# Design review: a nanobody against a Brevibacillus PH domain-containing protein

The binder covers a surface of the Brevibacillus PH domain-containing protein made of helical segments and the loops that follow them. This surface offers exposed backbone for hydrogen bonds, several acidic side chains, and nonpolar and aromatic groups to pack against.

Target sequence: MTKKLSREEIIDTIDKILLAEGTDEEEDLWLEQLSISVPYYQEIYRIIATSTEDLTAEEILDKAKANHKPIIL

Starting nanobody (VHH) sequence: EVQLLESGGGEVQPGGSLRLSCAASGFLPDVINESWYRQAPGKQREWVSTITKGDTIKYAESVKGRFTISRDNAKNTLYLQMSSLRAEDTAVYYCATRKVGLRGGLLPIVKYWGQGTLVTVKP

Structure prediction before any mutation:
């Protein structure tokens, strides 16, 4: 799969990563698709690992996007 | 480094129950989720159940209502309570843990596997 994901598809992919419901091959594809489609994908992983809140995939994505942007205008 | 060790496998009659354990050694910061998989002879490894860091739980359709995943964070131990066992549940059961690592300034997702425990449901 070489196509960049839409926002809805990115949210679904984060859900799949969180739940890990699939084969090893499917998981590898989810991680690859996220990295291609979301330049700040590592911030997504950081938020998942460090958050004490039960965040939805959409909240995780939006928080990662906000955290990634520099304070510089 | 994380090491996972499954236990609790054995032989049971159809309709019987077993409780599998997966003990983790080492420090486990930044865990994303913990899962059970199984592999029957001659088949690909298949996903059974996941519990996330936030205690969201999901099961494969083939085990819903019969298997219960749980976690004891104080003991770093994952459990799978299996009941109403059937012949098709015969497999080697593996636990897996996914965490965020650190590698040269990157935050990769790293997966650790146990060595497996055999469950045999007698005909």

Every structure and every effect on binding described here is computed rather than measured. Numbering is sequential along each chain and follows no antibody scheme. Target residues are always marked as such, and all others belong to the binder.

In the starting model, N33, Y37 and T50 hydrogen-bond to the backbone of target I17 through A20, and K53 does the same at target I48 and A49. K58, R98 and K111 form salt bridges within the acidic group of target E21, D24 and E27. D30, I32, V100, L107 and I109 lie along the target helix that carries Y45 to A49. Each variant is made from, and compared with, the best design so far, called the reference.

1. G54F, G101E and I109P together outperform the starting design in silico. In CDR2, G54 only grazes target D54, whereas the phenylalanine ring lies against target T52, E53 and D54. In CDR3, position 101 has no lasting contact before or after, and P109 keeps the isoleucine's contact with target Y45 while adding target L31. The broader packing at 54 is a plausible source of the gain, though no mutation is tested alone. This variant becomes the reference.

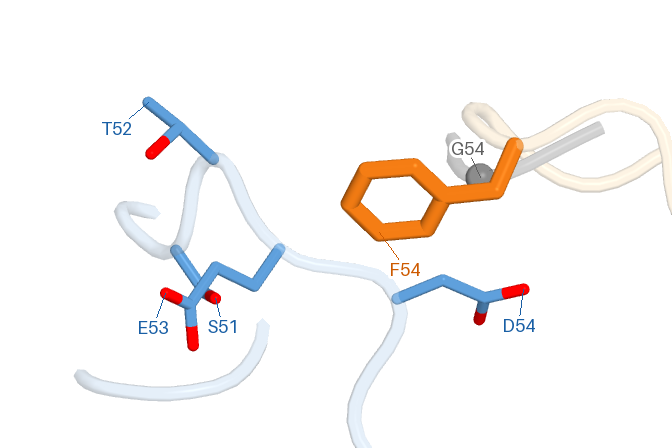
G54F beside target S51 through D54, with the old side chain gray, the new one orange and target residues blue. In every panel, a dashed line is a polar contact in that particular model; the text goes by what most predictions agree on, which may be fewer bonds.

2. F54M, G105R and L106I are computed to be unfavorable as a set. Methionine keeps only target D54 of the ring's three partners. In CDR3, R105 brushes target Q42, while I106 gains a backbone hydrogen bond to that residue and rests against target R46. K58 also picks up target L19. These additions may be too little to offset the reduced packing at 54.

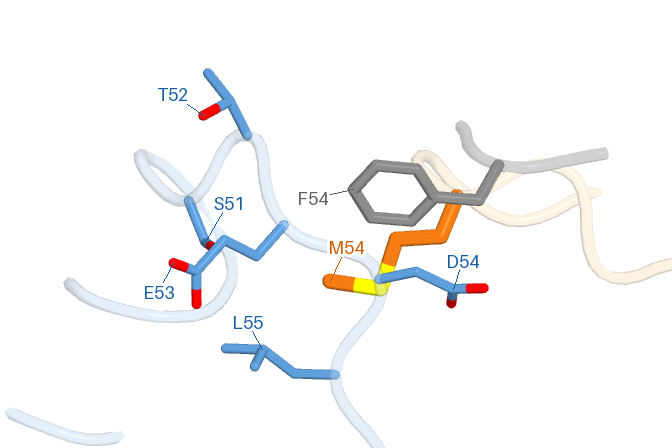
F54M with target S51 through L55.

3. I32G is predicted to be harmful. In the reference, this CDR1 isoleucine sits against target I48 and A49, a nonpolar match. The variant cannot be placed reliably on the target, so its contacts are unknown. Glycine presumably gives up that packing and may also loosen the loop.

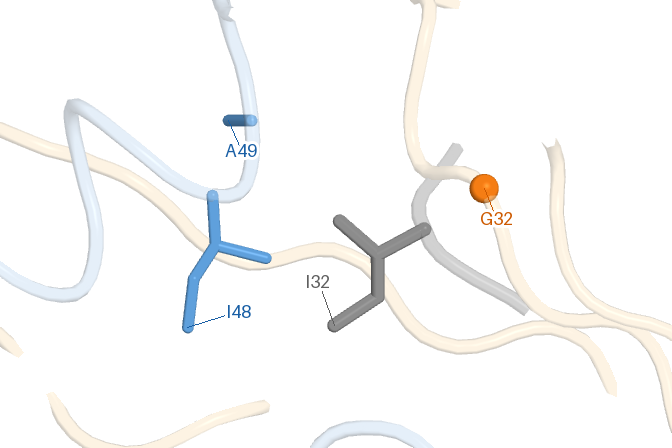
I32G near target I48 and A49, with the variant laid onto the reference pose.

4. With N33G, F54G and R98K, predicted affinity decreases sharply. The mutations remove the amide that bonds to the backbone of target I17 and L18, delete the ring at 54, and replace the CDR3 arginine that touches target A20 and pairs with target E27. No dependable model of the complex emerges, and the loss cannot be divided among the three.

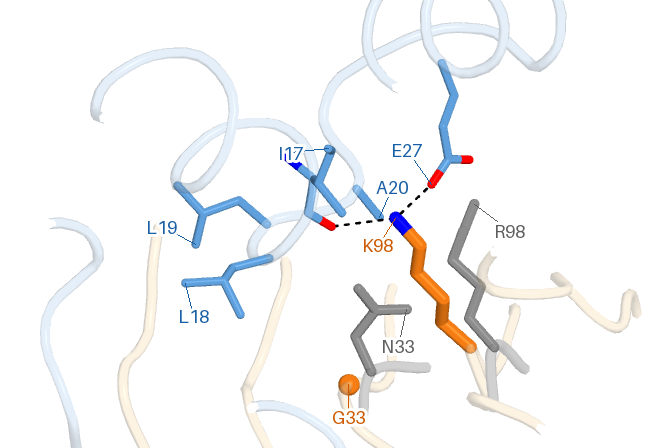
R98K and N33G with target I17 through A20 and E27.

5. N33M is inferior to the reference by the score. Methionine at this CDR1 site lies against target L18, L19 and A20 but cannot donate the asparagine's hydrogen bonds to target I17 and L18. K53 also loses a bond to the backbone of target S51. Nonpolar contact appears to be a poor substitute where the target presents polar backbone.

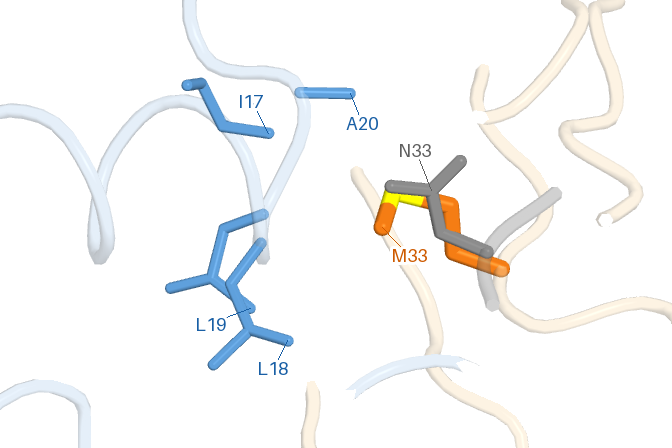
N33M beside target I17 through A20.

6. V100Y, L106H and P109E, all in CDR3, underperform in silico. Y100 keeps the valine's contact with target A49, adds target I48 and bonds to the backbone of target I17. However, N33 loses its own bond to target I17, and K53 loses those to target I48 and A49. Position 106 trades a faint contact with target Q42 for one with target Y45. E109 gives up the proline's packing and brings a negative charge near target E27. Both the displaced bonds and the repulsion could contribute.

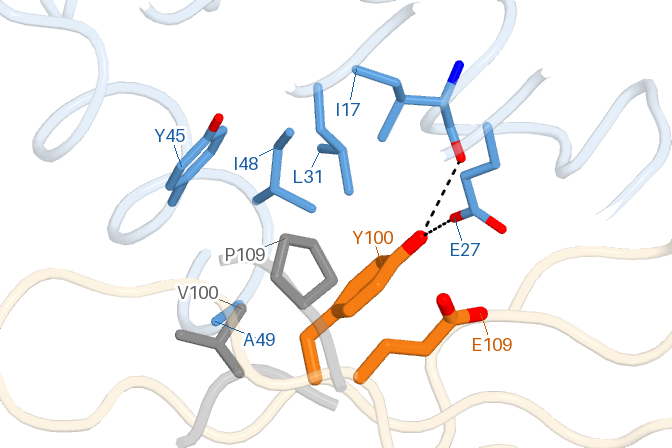
V100Y and P109E with target I17, E27, L31, Y45, I48 and A49.

7. The combination of N33S, F54G and V100I is computed to be unfavorable. Serine may be too short to reach the backbone of target I17 and L18, and glycine has nothing to lay against target T52 through D54. The binding geometry is too uncertain to confirm either idea, or to show whether I100 still meets target A49.

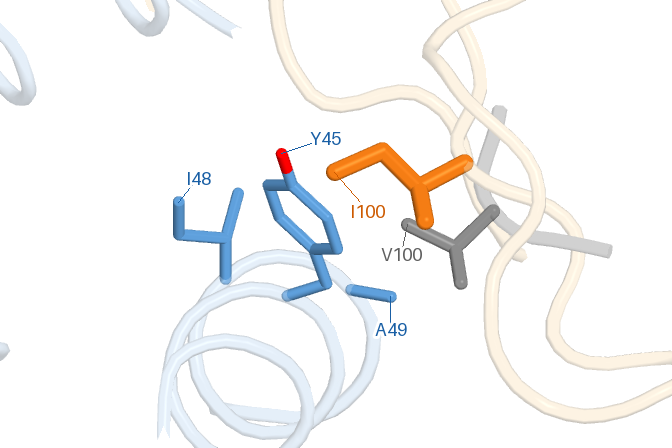
V100I with target Y45, I48 and A49.

8. F54N with K58L is predicted to be very harmful. These CDR2 mutations exchange the packing ring for a small amide and remove the charge that pairs with target E21. The variant has no trustworthy placement, so the contacts do not reveal which change matters more.

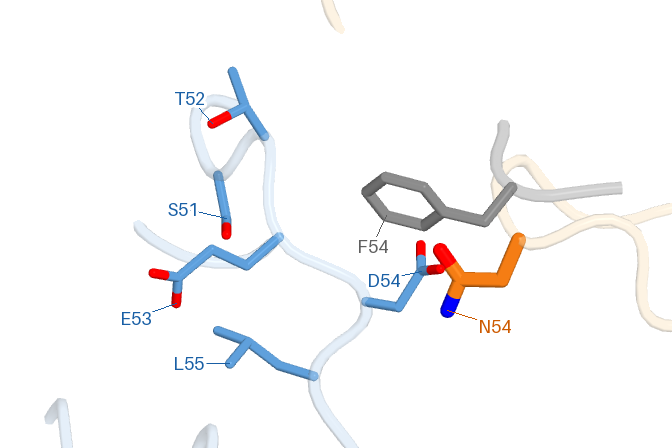
F54N beside target S51 through L55.

9. T50E underperforms in silico by a wide margin. The CDR2 threonine both touches target L19 and hydrogen-bonds to its backbone. Where the glutamate would sit is unresolved, but a longer side chain probably fits this close contact badly, and its charge is ill suited to an acidic surface.

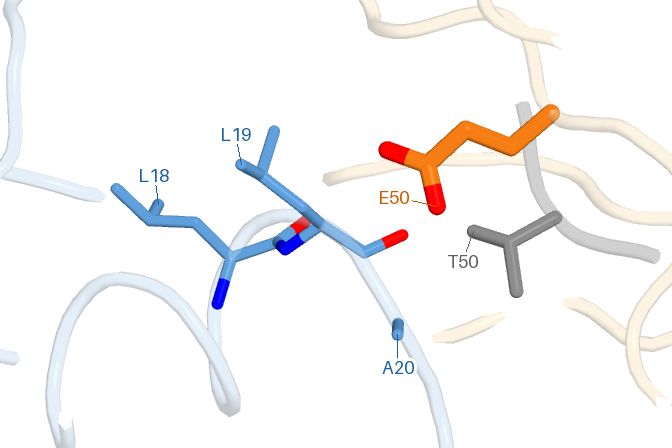
T50E with target L18, L19 and A20.

10. T50R, F54R and P109E give a variant that is inferior by the score. R50 leaves target L19 for target A20 and G22 and forms a salt bridge with target E27. R54 pairs with target D54 and bonds to the backbone of target L55, while E109 still meets target L31 and Y45. The binder shifts, and N33 and Y37 exchange their bonds to the target backbone for bonds to target E27 and D24, respectively. New charge pairs seem not to compensate for losing the original arrangement.

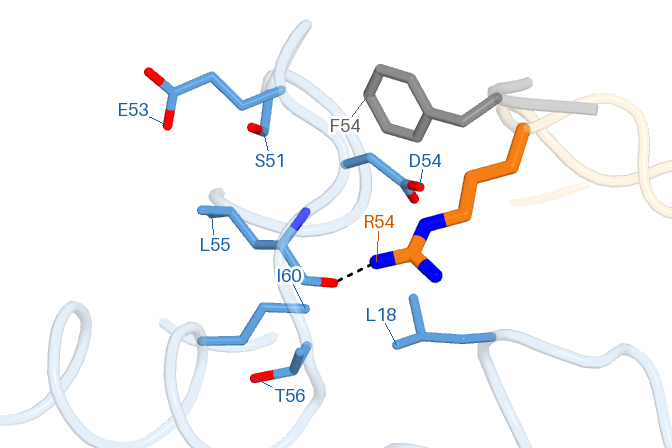
F54R among target L18, S51, E53, D54, L55, T56 and I60.

11. F54M, G105A and K111G are computed to be strongly unfavorable. In the reference, F54 covers target T52 through D54, G105 has no stable partner, and K111 in CDR3 bridges target D24 and E27. Glycine cannot make those salt bridges, a likely cost, but the mutation is not isolated and the complex cannot be modelled with confidence.

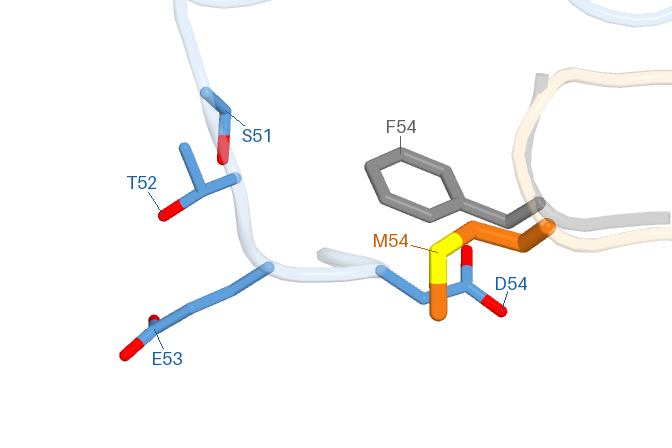
F54M near target S51 through D54, with the variant laid onto the reference pose.

12. Under T52F, R98I and L107Y, predicted affinity decreases. In CDR2, T52 only skims target L18 and L19, whereas F52 reaches target D54. Y107 turns a marginal contact with target Y45 into packing against target Y45 and A49. I98 lies on target L18 through A20 but has no charge for target E27. The binder moves, and N33, W47 and T50 lose interactions with target I17, E21 and L19, respectively. The lost interactions may outweigh the added packing and several new backbone bonds.

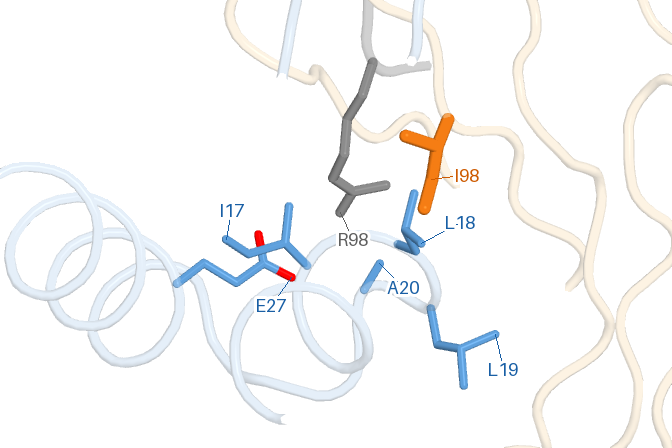
R98I with target I17 through A20 and E27.

13. P109I, which restores the starting residue, is predicted to be helpful. Isoleucine keeps target Y45 and loses target L31, so its own contacts do not explain the gain. Nearby, L107 gains a backbone hydrogen bond to target Q42 and contact with target R46, and framework Y37 adds a bond to the backbone of target G22. Removing the proline's constraint may let CDR3 settle better along the helix. This variant becomes the reference, retaining G54F and G101E, which now look like the useful part of variant 1.

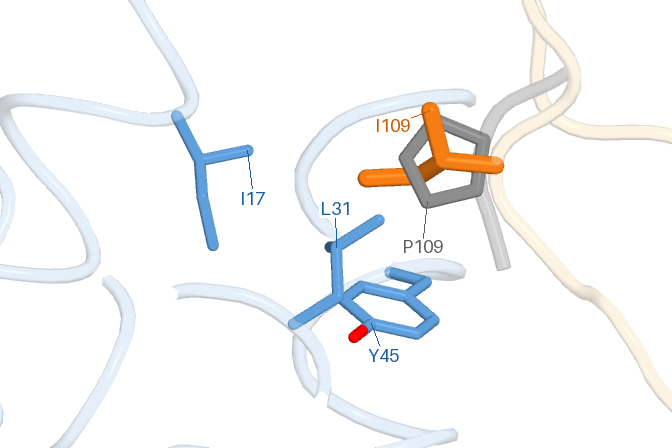
P109I with target I17, L31 and Y45.

14. D30G with P108V is superior by the score. In CDR1, position 30 loses a faint contact with target A49. In CDR3, V108 just reaches target Y45, where the proline has no steady partner. L107 gains packing against target Y45 as V100 loses it, and the bonds from Y37 to target G22 and from K53 to target S51 disappear. These contacts do not clearly account for the result, though freer loops or one less negative charge might. Both mutations are carried into the new reference.

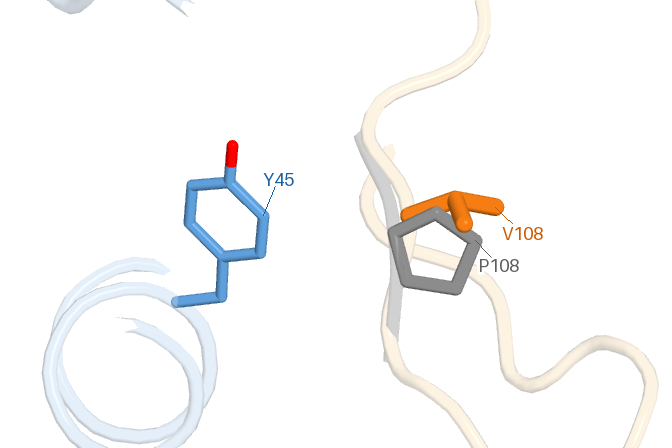
P108V beside target Y45.

15. I32W causes a large decrease in predicted affinity. Isoleucine rests against target I48, but tryptophan finds no stable contact and the binder is repositioned. N33 and K53 lose their bonds to target I17 and I48, and framework R45 loses a salt bridge with target D24, although K58 and R98 find new partners. Taken with I32G, this suggests that the site needs a nonpolar side chain of moderate size.

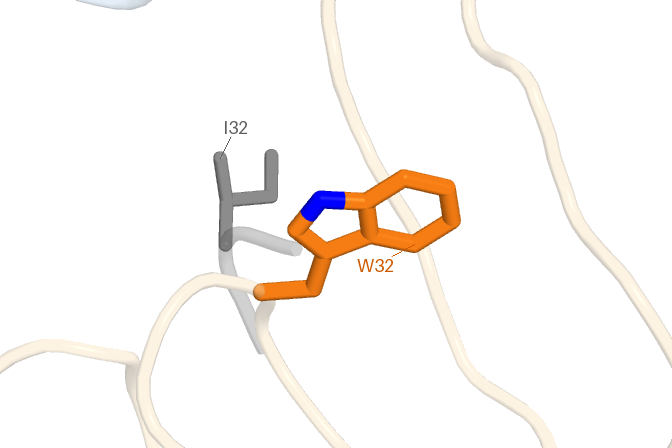
I32W with the reference binder laid onto the variant's pose and no target residue near enough to be drawn.

16. F54S, R98L and V100I together are far inferior by the score. Serine hydrogen-bonds to target D54 in place of the ring's broad packing. L98 only grazes target I17 and E27, without the arginine's salt bridge. I100 extends the valine's contact from target A49 to target Y45 and I48, while K53 loses its bond to target A49. The losses at 54 and 98 are the likeliest causes.

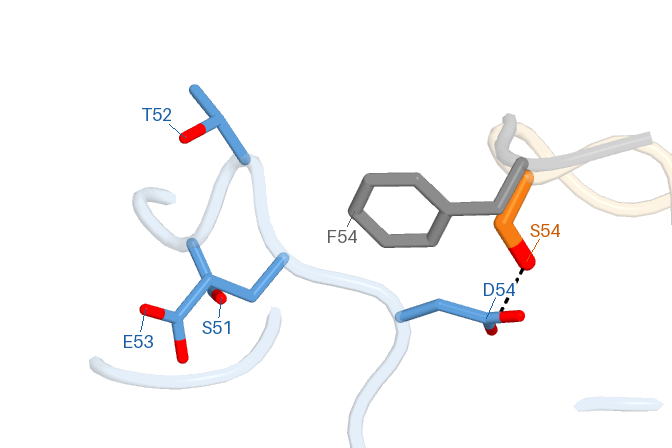
F54S with target S51 through D54.

17. K58N is predicted to be harmless, coming out about level with the reference. Lysine lies against target E21 and forms a salt bridge with it, and asparagine hydrogen-bonds to the same residue. A neutral polar partner therefore appears sufficient here. The reference keeps K58.

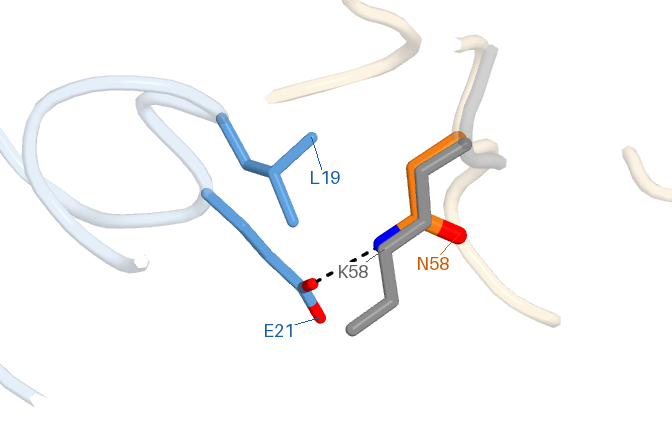
K58N with target L19 and E21.

18. N33V is computed to be unfavorable. Valine makes only glancing contact with target L18 through A20, and the bonds to the backbone of target I17 and L18 are gone. T50 and K58 also lose their packing against target L19 and E21, respectively. As with methionine, the result points to a need for the asparagine's hydrogen bonds.

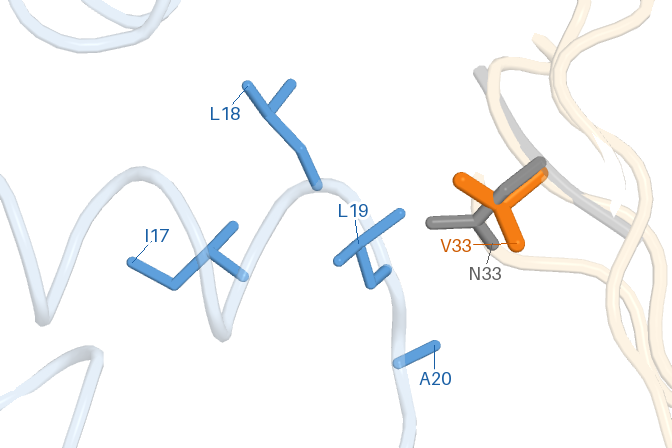
N33V beside target I17 through A20.

19. F54W with R98K underperforms in silico. Tryptophan keeps target E53 and D54 and bonds to the backbone of the former, but loses target T52. Lysine preserves the salt bridge with target E27, leaves target A20 and bonds to the backbone of target I17, while N33 loses its bond there. Both mutations are conservative, so shape may matter beyond aromaticity or charge, although either one could be responsible.

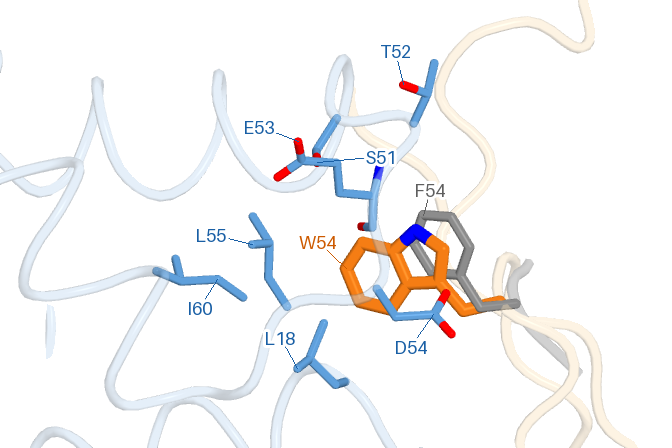
F54W among target L18, S51 through L55, and I60.

The best design overall is variant 14, which differs from the start by D30G, G54F, G101E and P108V. It far outperforms the starting design in silico, and its interface is predicted with moderate confidence.

Final sequence: EVQLLESGGGEVQPGGSLRLSCAASGFLPGVINESWYRQAPGKQREWVSTITKFDTIKYAESVKGRFTISRDNAKNTLYLQMSSLRAEDTAVYYCATRKVELRGGLLVIVKYWGQGTLVTVKP

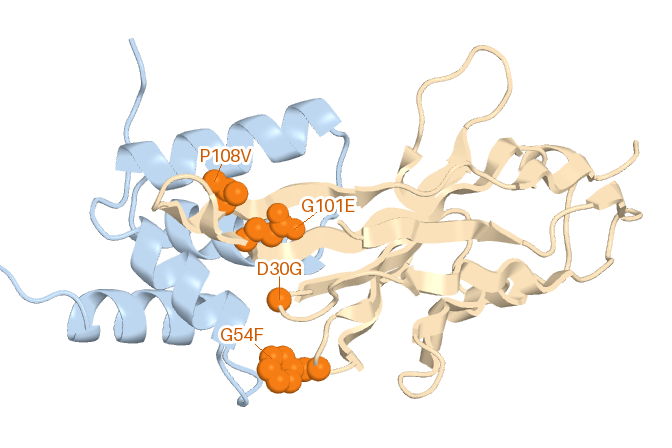
The whole final complex, with the target pale blue, the binder pale orange and the side chains that differ from the start as orange spheres.

Against this target, the predictions favor compact hydrogen-bonding side chains facing the backbone of target I17 through L19, namely asparagine at 33 and threonine at 50, and a medium nonpolar residue at 32 against target I48. Single mutations support each of these choices, as they do isoleucine over proline at 109, beside target L31 and Y45. At 58, either lysine or asparagine serves target E21.

The predictions also favor phenylalanine at 54 across target T52 through D54, arginine at 98 for target E27, and lysine at 111 for target D24 and E27, though this evidence comes from combined mutations. G30, E101 and V108 belong to the best design but have little direct contact and no individual test. Y37, R45, W47 and K53 contribute modelled contacts and are never varied.

The predictions disfavor glycine or tryptophan at 32, nonpolar residues at 33, long charged residues at 50, and combinations that remove the charge at 98 or 111 or place glutamate at 109. Variants that gain contacts while losing the bond from N33 to target I17 consistently fare worse in silico, so added packing is best sought where it leaves that backbone bond intact.